Side-chain changes in a minibinder against a DUF982 domain-containing protein

The site on this DUF982 domain-containing protein from Rhodobacterales is made largely of loops and the end of a helix. It mixes small nonpolar patches with polar side chains and exposed peptide groups, so a helical binder must cover an uneven surface while replacing the hydrogen bonds of the water it displaces. All structures here are models, and each gain, loss or tie in binding comes from computation rather than measurement.

Target sequence: MEIYWGEPMSFVISPEGEVKRFSTIEQAQYWLLRKWPVTDAARQSALGRLEAAMDCLGPVSEARRAFLHAACTAGFVPQEQAELPLAA

Starting binder, 93 residues: NNLSPEEKEEKRLREKIQGLGAAKQIFEITLSLFQEATSVEELESYYKNLMKGFETLKGAYKKVPEVIDLADYFMEEAEKAFKKRREELKAQQ

Predicted structure:
């Protein structure tokens, strides 16, 4: 069973506008290990934070943040929810 | 093209909001990573890759001038921040 980490994280991964959606920690980990276009400290940090979250040794929120940073240094563009309410 | 006029307008507004938000997120992360870098080599790697991210953003939102303008502004500001941080790191080592 894959671990869902809250709302899916989506990124534009090409200038043509292709979007990849990451719904689980395992999907993110797979891409970091097998499909990542760079090798940098942000990638290594994301791998560590994802593993900690999978082992219940770290919070999911830190895994999501580390993955966001790694995706940005990979050249992916975050696709935020356009209508996310600020305060009800 | 199967969208109603209302659906087309909502899609256009959503695309604009998403692109502006993405530009802001990339810029905030850029500044954060520049401060976290501990060597000129690491800083230069982040700069190179994050500028590619802004180029991807501009490609994906090429029909949204507001996003293009903001990305260009942030790329200029990122270059200034990069140069300042590079000098700080050189002075440390």
């Amino acid at each position: 069973m894959e671990i869902y980490w809250g709302e899916p994280m989506s990124f534009v991964i090409s200038p043509e506008g292709e979007v990849k959606r990451f719904s689980t920690i395992e999907q993110a980990q797979y891409w970091l290990l097998r499909k990542w276009p760079v090798t940098d400290a942000a990638r290594q940090s994301a791998l560590g934070r994802l593993e900690a979250a999978m082992d219940c040794l770290g919070p999911v929120s830190e895994a999501r943040r580390a993955f966001l940073h790694a995706a940005c240094t990979a050249g992916f563009v975050p696709q935020e929810q356009a209508e996310l309410p600020l305060a009800a | 093209n199967n969208l109603s006029p209302e659906e087309k307008e909502e899609k256009r507004l959503r695309e604009k909001i998403q692109g502006l938000g993405a530009a802001k997120q990339i810029f905030e992360i850029t500044l954060s990573l520049f401060q976290e870098a501990t060597s000129v080599e690491e800083l230069e790697s982040y700069y190179k890759n994050l500028m590619k991210g802004f180029e991807t953003l501009k490609g994906a939102y090429k029909k949204v001038p507001e996003v293009i303008d903001l990305a260009d502004y942030f790329m200029e500001e990122a270059e200034k921040a990069f140069k300042k941080r590079r000098e700080e790191l050189k002075a440390q080592q």

Each design is compared with its parent, the best design up to that point. Changed residues always belong to the binder, and the partners they touch belong to the target.

Design 1 is Ile26Thr, in the first helix, where isoleucine packs against target Val77 and Pro78. The change is predicted to stabilize the complex and is carried forward. Threonine only grazes those residues, but binder Leu33 now meets target Thr73, and binder Asn49 hydrogen-bonds to the Thr73 backbone. The benefit may therefore be indirect.

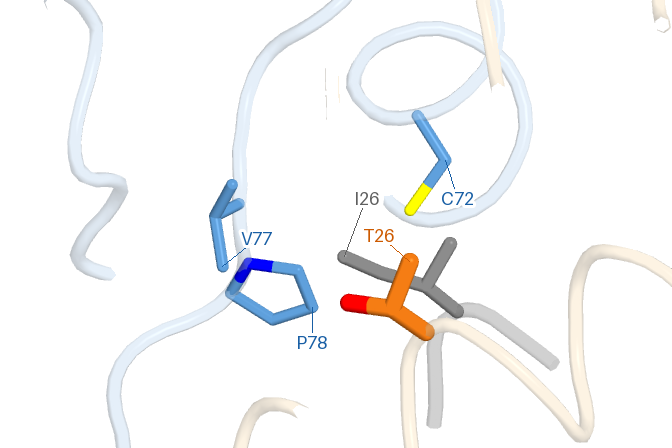
Ile26Thr beside target Cys72, Val77 and Pro78, with the old side chain gray, the new one orange and target residues blue. Throughout, dashed lines are the polar contacts of just the one model drawn; the discussion ignores those that don't recur across predictions.

Design 2 is Gln18Asn+Tyr46Lys+Lys52Met. Gln18, in the first helix, rests on target Gln79; in the second, Tyr46 covers Thr73 and Lys52 brushes Gly75. Computed binding goes down sharply. Asn18 and Lys46 find no lasting partners, Met52 stays peripheral, and contacts with target Ala82 and Leu84 disappear. Shortening the amide and removing the aromatic ring could both contribute.

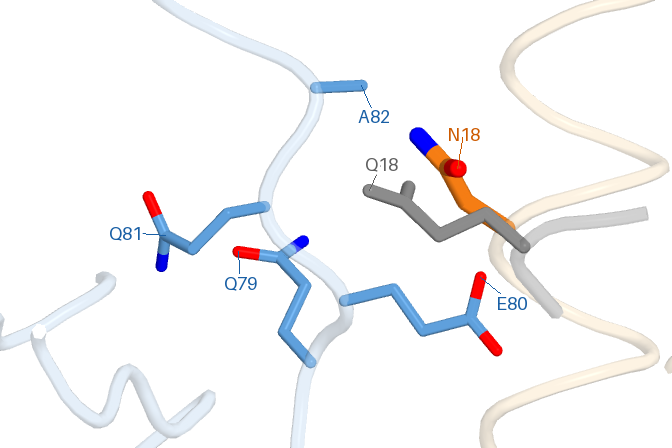
Gln18Asn with target Gln79, Glu80, Gln81 and Ala82.

Design 3, Arg14Ala+Ile17Glu+Gly59Ala, alters two first-helix residues lying against target Leu84 and Ala82, respectively, and a second-helix glycine that skims Pro15. Computed binding is essentially unchanged, and the parent stays. Positions 14 and 17 lose contact, and Ala59 packs on Pro15 while binder Ala60 loses its backbone hydrogen bond there. The lost contacts seem minor, unless Ala59 compensates.

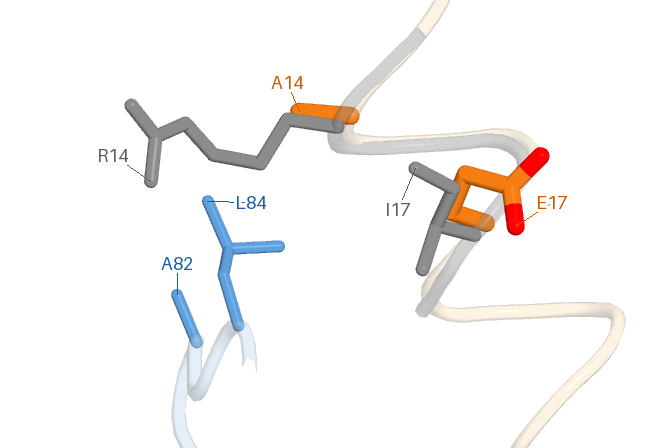
Ile17Glu and Arg14Ala with target Ala82 and Leu84.

Design 4 is Ala60Pro, at the second-helix residue that makes this backbone hydrogen bond with target Pro15. It is computed to be unfavorable. Proline touches Pro15 and Gly17, but the bond is gone. Having no amide hydrogen and a constrained backbone, proline probably fits this helical position poorly.

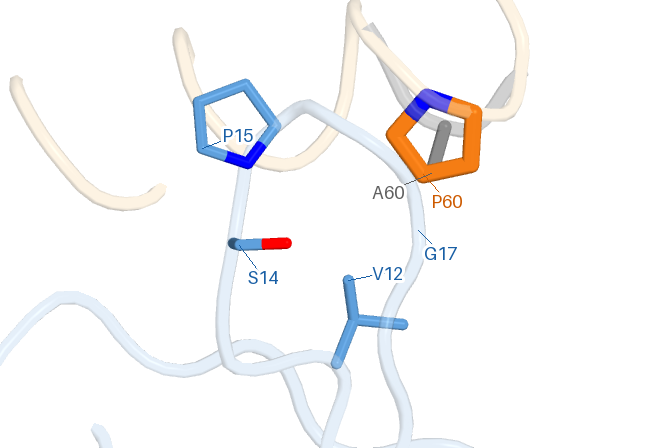
Ala60Pro with target Val12, Ser14, Pro15 and Gly17.

Design 5 combines Leu50Gln+Thr56Arg+Pro65Lys. In the second helix, Leu50 contacts target Cys72, and Thr56 contacts Ser14 and Val77; Pro65, in the third, has no stable partner. The set is expected to help and becomes the parent. The binder shifts, with Arg56 lying along target residues 12 to 14, Gly75 and Phe76, and hydrogen-bonding to the backbones of Ile13, Ala74 and Gly75. Gln50 bonds to the Cys72 backbone and binder Glu36 to His69, while Lys65 remains unengaged and earlier contacts with Ala82 and Leu84 lapse. Long hydrogen-bond donors plausibly suit these exposed carbonyls, although no single change can be credited.

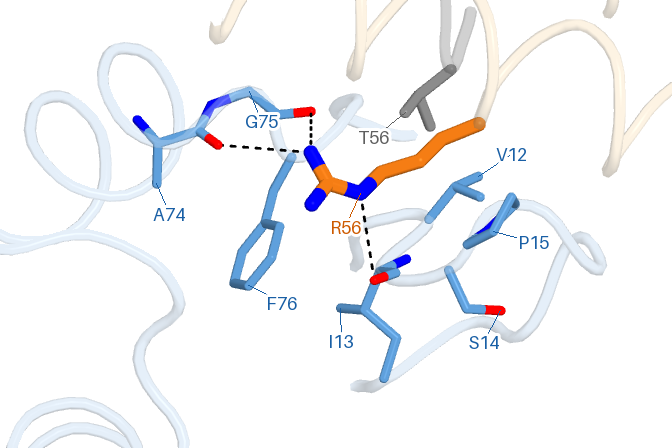
Thr56Arg with target Val12 to Pro15 and Ala74 to Phe76.

Design 6 is Gln25Asn+Thr26Phe+Gly59Ala+Ala91Lys. Gln25 lightly touches target Pro78, Thr26 is marginal at Val77, Gly59 skims residues 15 to 17, and third-helix Ala91 has no steady contact. Computed binding goes up, and all four changes are carried forward. Asn25 lies against Gln81 and bonds to the Ala82 backbone, Phe26 covers Gly75 and Val77, and Ala59 meets Glu16. Binder Tyr61 gains a hydrogen bond to Gln79, and Leu33 reaches Leu84. Burying the ring and pairing the amide may outweigh the loss of the bonds from Gln50 to Cys72 and from Arg56 to Ile13.

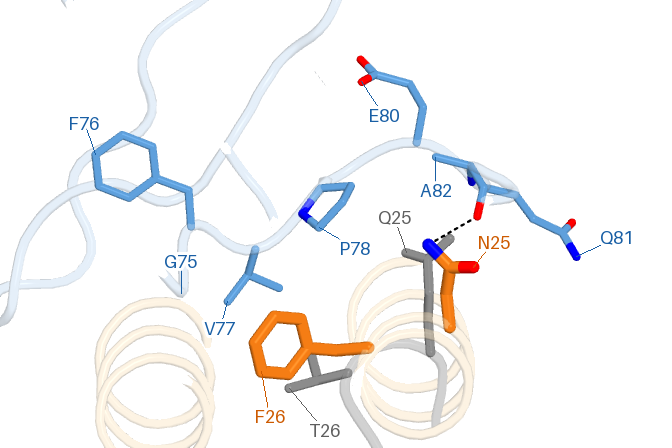
Gln25Asn and Thr26Phe with target Gly75 to Pro78 and Glu80 to Ala82.

In design 7, Phe26Ala+Gln50Ser+Leu57Met, the changes fall on the ring over target Gly75 and Val77, a glutamine now only loosely near Cys72, and a second-helix leucine against Val77. Together they are predicted to destabilize the complex severely. No reliable binding geometry emerges, so new contacts cannot be assigned. Disturbing both residues that cover Val77 is a possible cause.

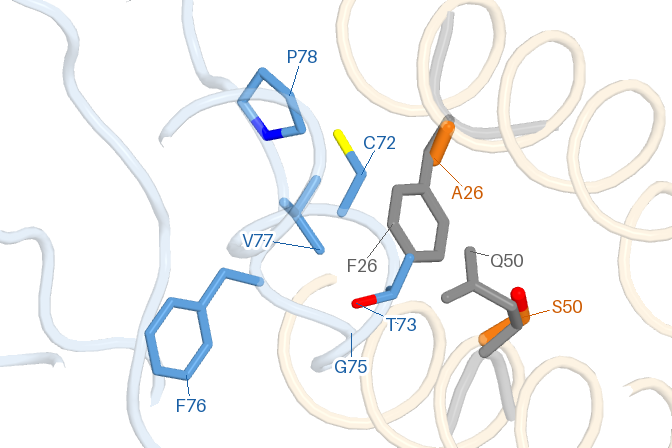
Phe26Ala and Gln50Ser overlaid on the parent's pose, with target Cys72, Thr73 and Gly75 to Pro78.

Design 8 is Arg56Glu+Leu57Ile+Ala59Leu. Arg56 bonds to the target backbone at Ala74 and Gly75, Leu57 abuts Val77, and Ala59 touches Glu16. The combination is expected to hurt greatly, and the binder's placement becomes uncertain. A carboxylate cannot donate hydrogen bonds to carbonyls, though the altered shapes at 57 and 59 may also matter.

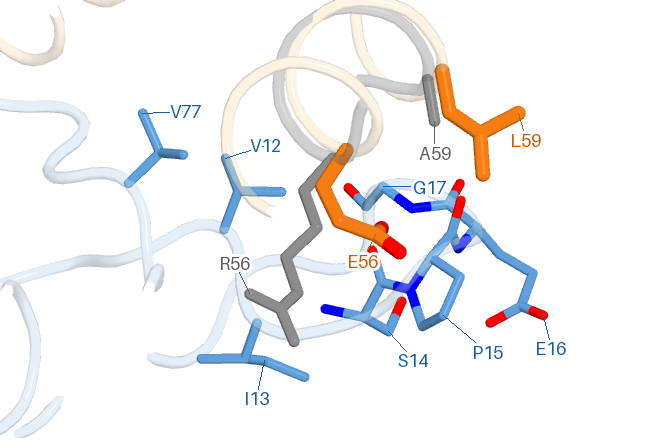
Arg56Glu and Ala59Leu overlaid on the parent's pose, with target Val12 to Gly17 and Val77.

Design 9 introduces Ala22Thr+Arg56Ser+Ala60His. First-helix Ala22 grazes target Val77 and Pro78, Arg56 bridges the segments around Ile13 and Gly75, and Ala60 contacts Val12 and Gly17. The result is computed to be about neutral, and the parent is retained. Thr22 bonds to the Glu80 backbone and Ser56 to that of Ser14. His60 packs against Val12, Gly17 and Val19, bonding to the Gly17 backbone and to Gln79. Arginine is thus replaceable in this setting, perhaps because the new bonds make up for it.

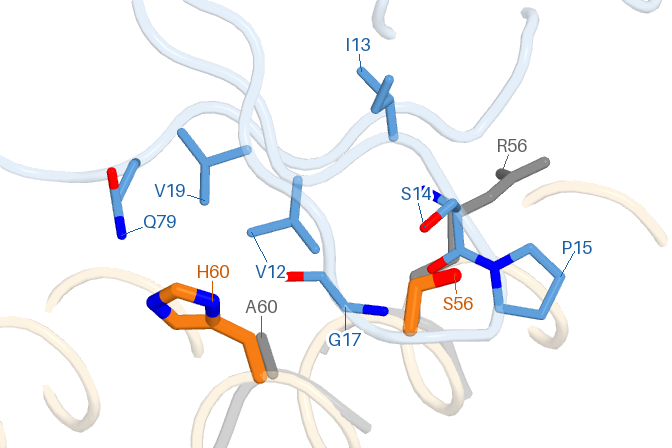
Arg56Ser and Ala60His with target Val12 to Pro15, Gly17, Val19 and Gln79.

Design 10 is Asn25Asp+Phe26Ala+Leu33Thr+Leu57Ile. Asn25 bonds to the target's Ala82 backbone, Phe26 and Leu57 share Val77, and first-helix Leu33 spans Cys72, Thr73 and Leu84. Computed binding falls steeply, with no dependable model of the complex. The set removes a side-chain donor and much nonpolar surface, and either loss could be responsible.

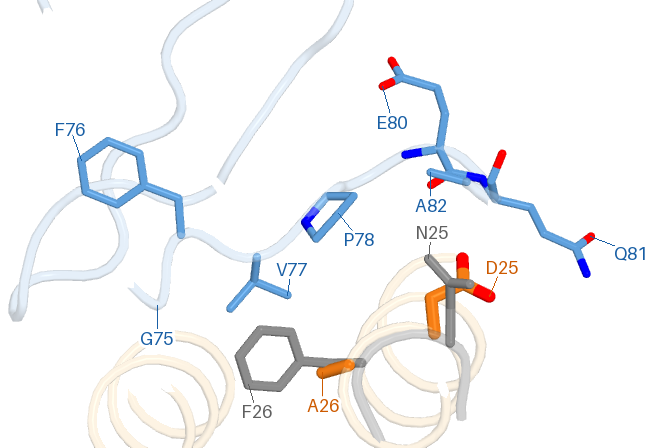
Asn25Asp and Phe26Ala overlaid on the parent's pose, with target Gly75 to Pro78 and Glu80 to Ala82.

Design 11, Glu36Asp, shortens the first-helix side chain that lies against and hydrogen-bonds to target His69. It is predicted to leave stability about the same and is not adopted. Aspartate apparently cannot reach the histidine, and the contacts from binder Asn25 to Ala82 and Leu33 to Leu84 also lapse. These interactions seem individually modest.

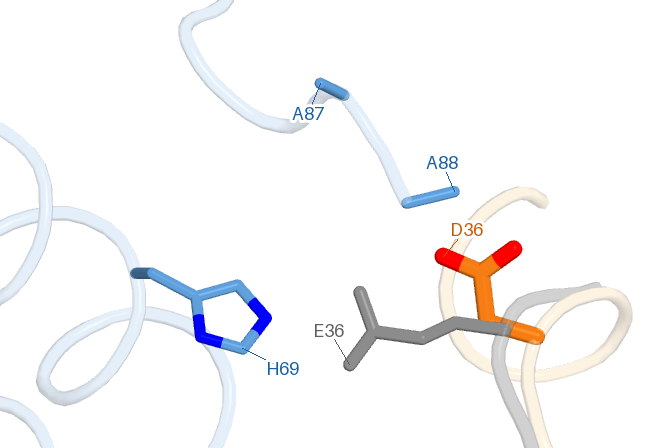
Glu36Asp with target His69, Ala87 and Ala88.

Design 12 is Ala22Gly+Phe26Tyr+Leu57Arg+Tyr61Phe. Ala22 sits at the edge of target Val77, Phe26 and Leu57 pack against it, and second-helix Tyr61 bonds to Gln79. These changes are computed to be strongly unfavorable. The binder moves, picking up contacts with target Pro37 and Val38. Gly22 loses contact, Tyr26 keeps only Gly75, Arg57 lies on Val77, and Phe61 has no hydroxyl for Gln79. Adding charge and polarity around the valine probably contributes.

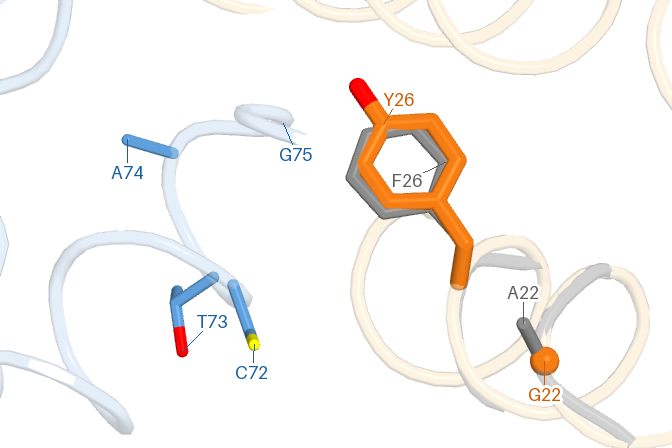
Phe26Tyr and Ala22Gly with target Cys72 to Gly75, the parent overlaid on the new pose.

Design 13 is Leu33Met, where leucine contacts target Cys72, Thr73 and Leu84. The change is expected to hurt. Methionine keeps only Thr73, and the hydrogen bonds from binder Glu36 to His69 and Asn25 to Ala82 are lost. Leucine's branched shape appears to fill this space better than a flexible, linear chain.

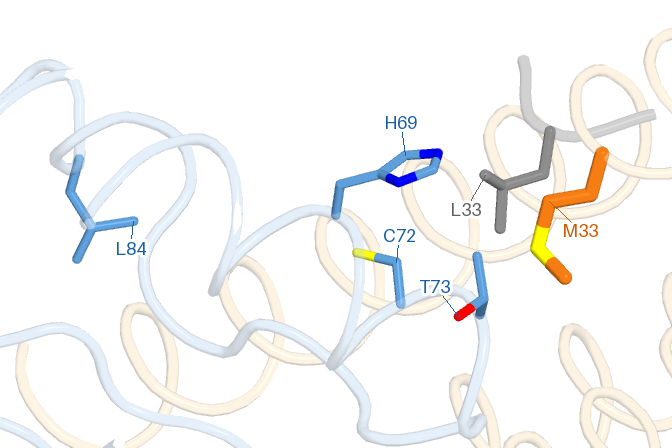
Leu33Met with target His69, Cys72, Thr73 and Leu84.

Design 14 combines Asn25Ala+Tyr46Asn+Gly53Asn. Asn25 engages target Gln81 and Ala82, Tyr46 rests on Thr73, and second-helix Gly53 lies just within reach of Gly75 and Val77. A large destabilization is predicted, and the binder finds no well-defined position. Besides the loss of the amide and the ring, a side chain at 53 may crowd the target loop.

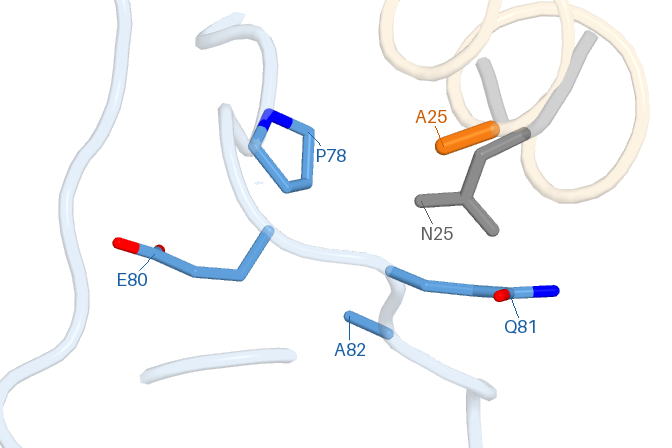
Asn25Ala overlaid on the parent's pose, with target Pro78, Glu80, Gln81 and Ala82.

Design 15 is Ala22Gly+Phe26His+Tyr46Ala+Arg56His. Ala22 and Phe26 face target Val77, Tyr46 covers Thr73, and Arg56 bonds to the Ala74 and Gly75 backbones. Computed binding goes far down. Gly22 stays marginal and His26 keeps the phenylalanine's partners, but Ala46 loses Thr73, and His56 touches Ser14 and Pro15 without the arginine's hydrogen bonds. The likely cost is thinner packing combined with unreplaced bonds.

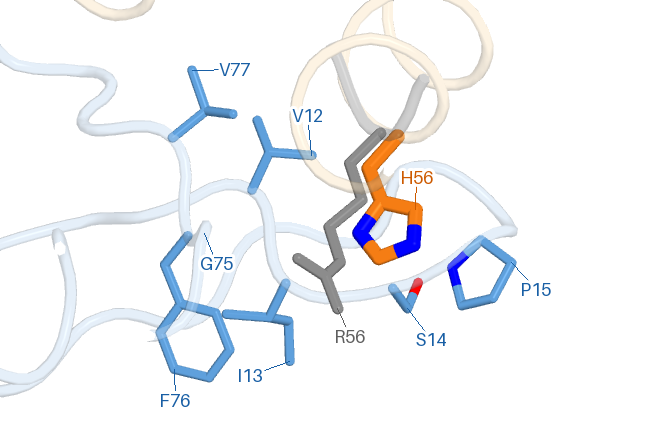
Arg56His with target Val12 to Pro15 and Gly75 to Val77.

Design 16 is Asn25Leu+Glu36Leu+Gln50Trp+Arg56His. Asn25, Glu36 and Arg56 hydrogen-bond to target Ala82, His69, and Ala74 and Gly75, respectively, while Gln50 borders Cys72 and Thr73. The set is expected to hurt badly, and no trustworthy arrangement is found. Leucines cannot replace the polar bonds, and tryptophan may be too bulky at 50.

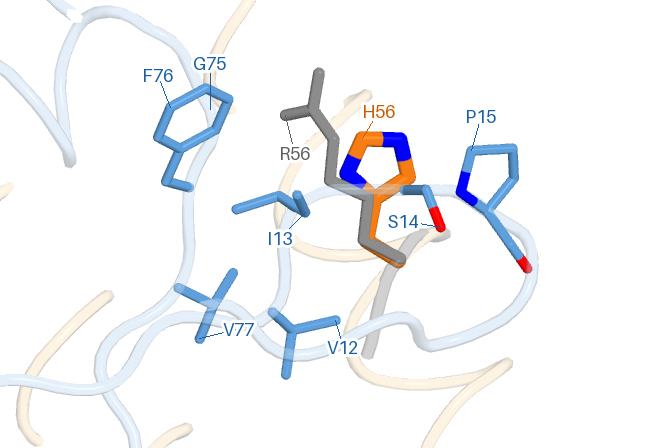
Arg56His with target Val12 to Pro15 and Gly75 to Val77.

The best design overall is design 6, which differs from the start by Gln25Asn+Ile26Phe+Leu50Gln+Thr56Arg+Gly59Ala+Pro65Lys+Ala91Lys. It is predicted to bind far better than the starting design, through a confidently modelled interface.

Final sequence: NNLSPEEKEEKRLREKIQGLGAAKNFFEITLSLFQEATSVEELESYYKNQMKGFERLKAAYKKVKEVIDLADYFMEEAEKAFKKRREELKKQQ

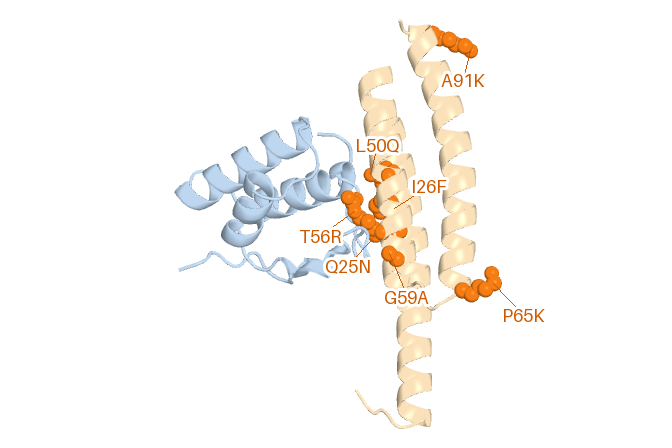
The final complex, with the target pale blue, the binder pale orange and side chains that differ from the start as orange spheres.

The predictions favor a nonpolar core against the target stretch from Cys72 to Pro78: binder Phe26 and Leu57 on Val77, Ile29 and branched Leu33 on Cys72 and Leu84, and aromatic Tyr46 on Thr73. Around it they favor hydrogen bonds, from binder Asn25, Asn49 and Arg56 to the target backbone and from Tyr61 to Gln79. Serine can serve at 56 when accompanied by Thr22 and His60, and the bond from Glu36 to target His69 appears optional. The clearest changes to avoid are proline at 60 and methionine at 33, each tested alone. On weaker evidence from combined changes, the predictions also disfavor shrinking the rings at 26 or 46, replacing Leu57, adding bulk at 50 or 53, and placing glutamate or histidine at 56.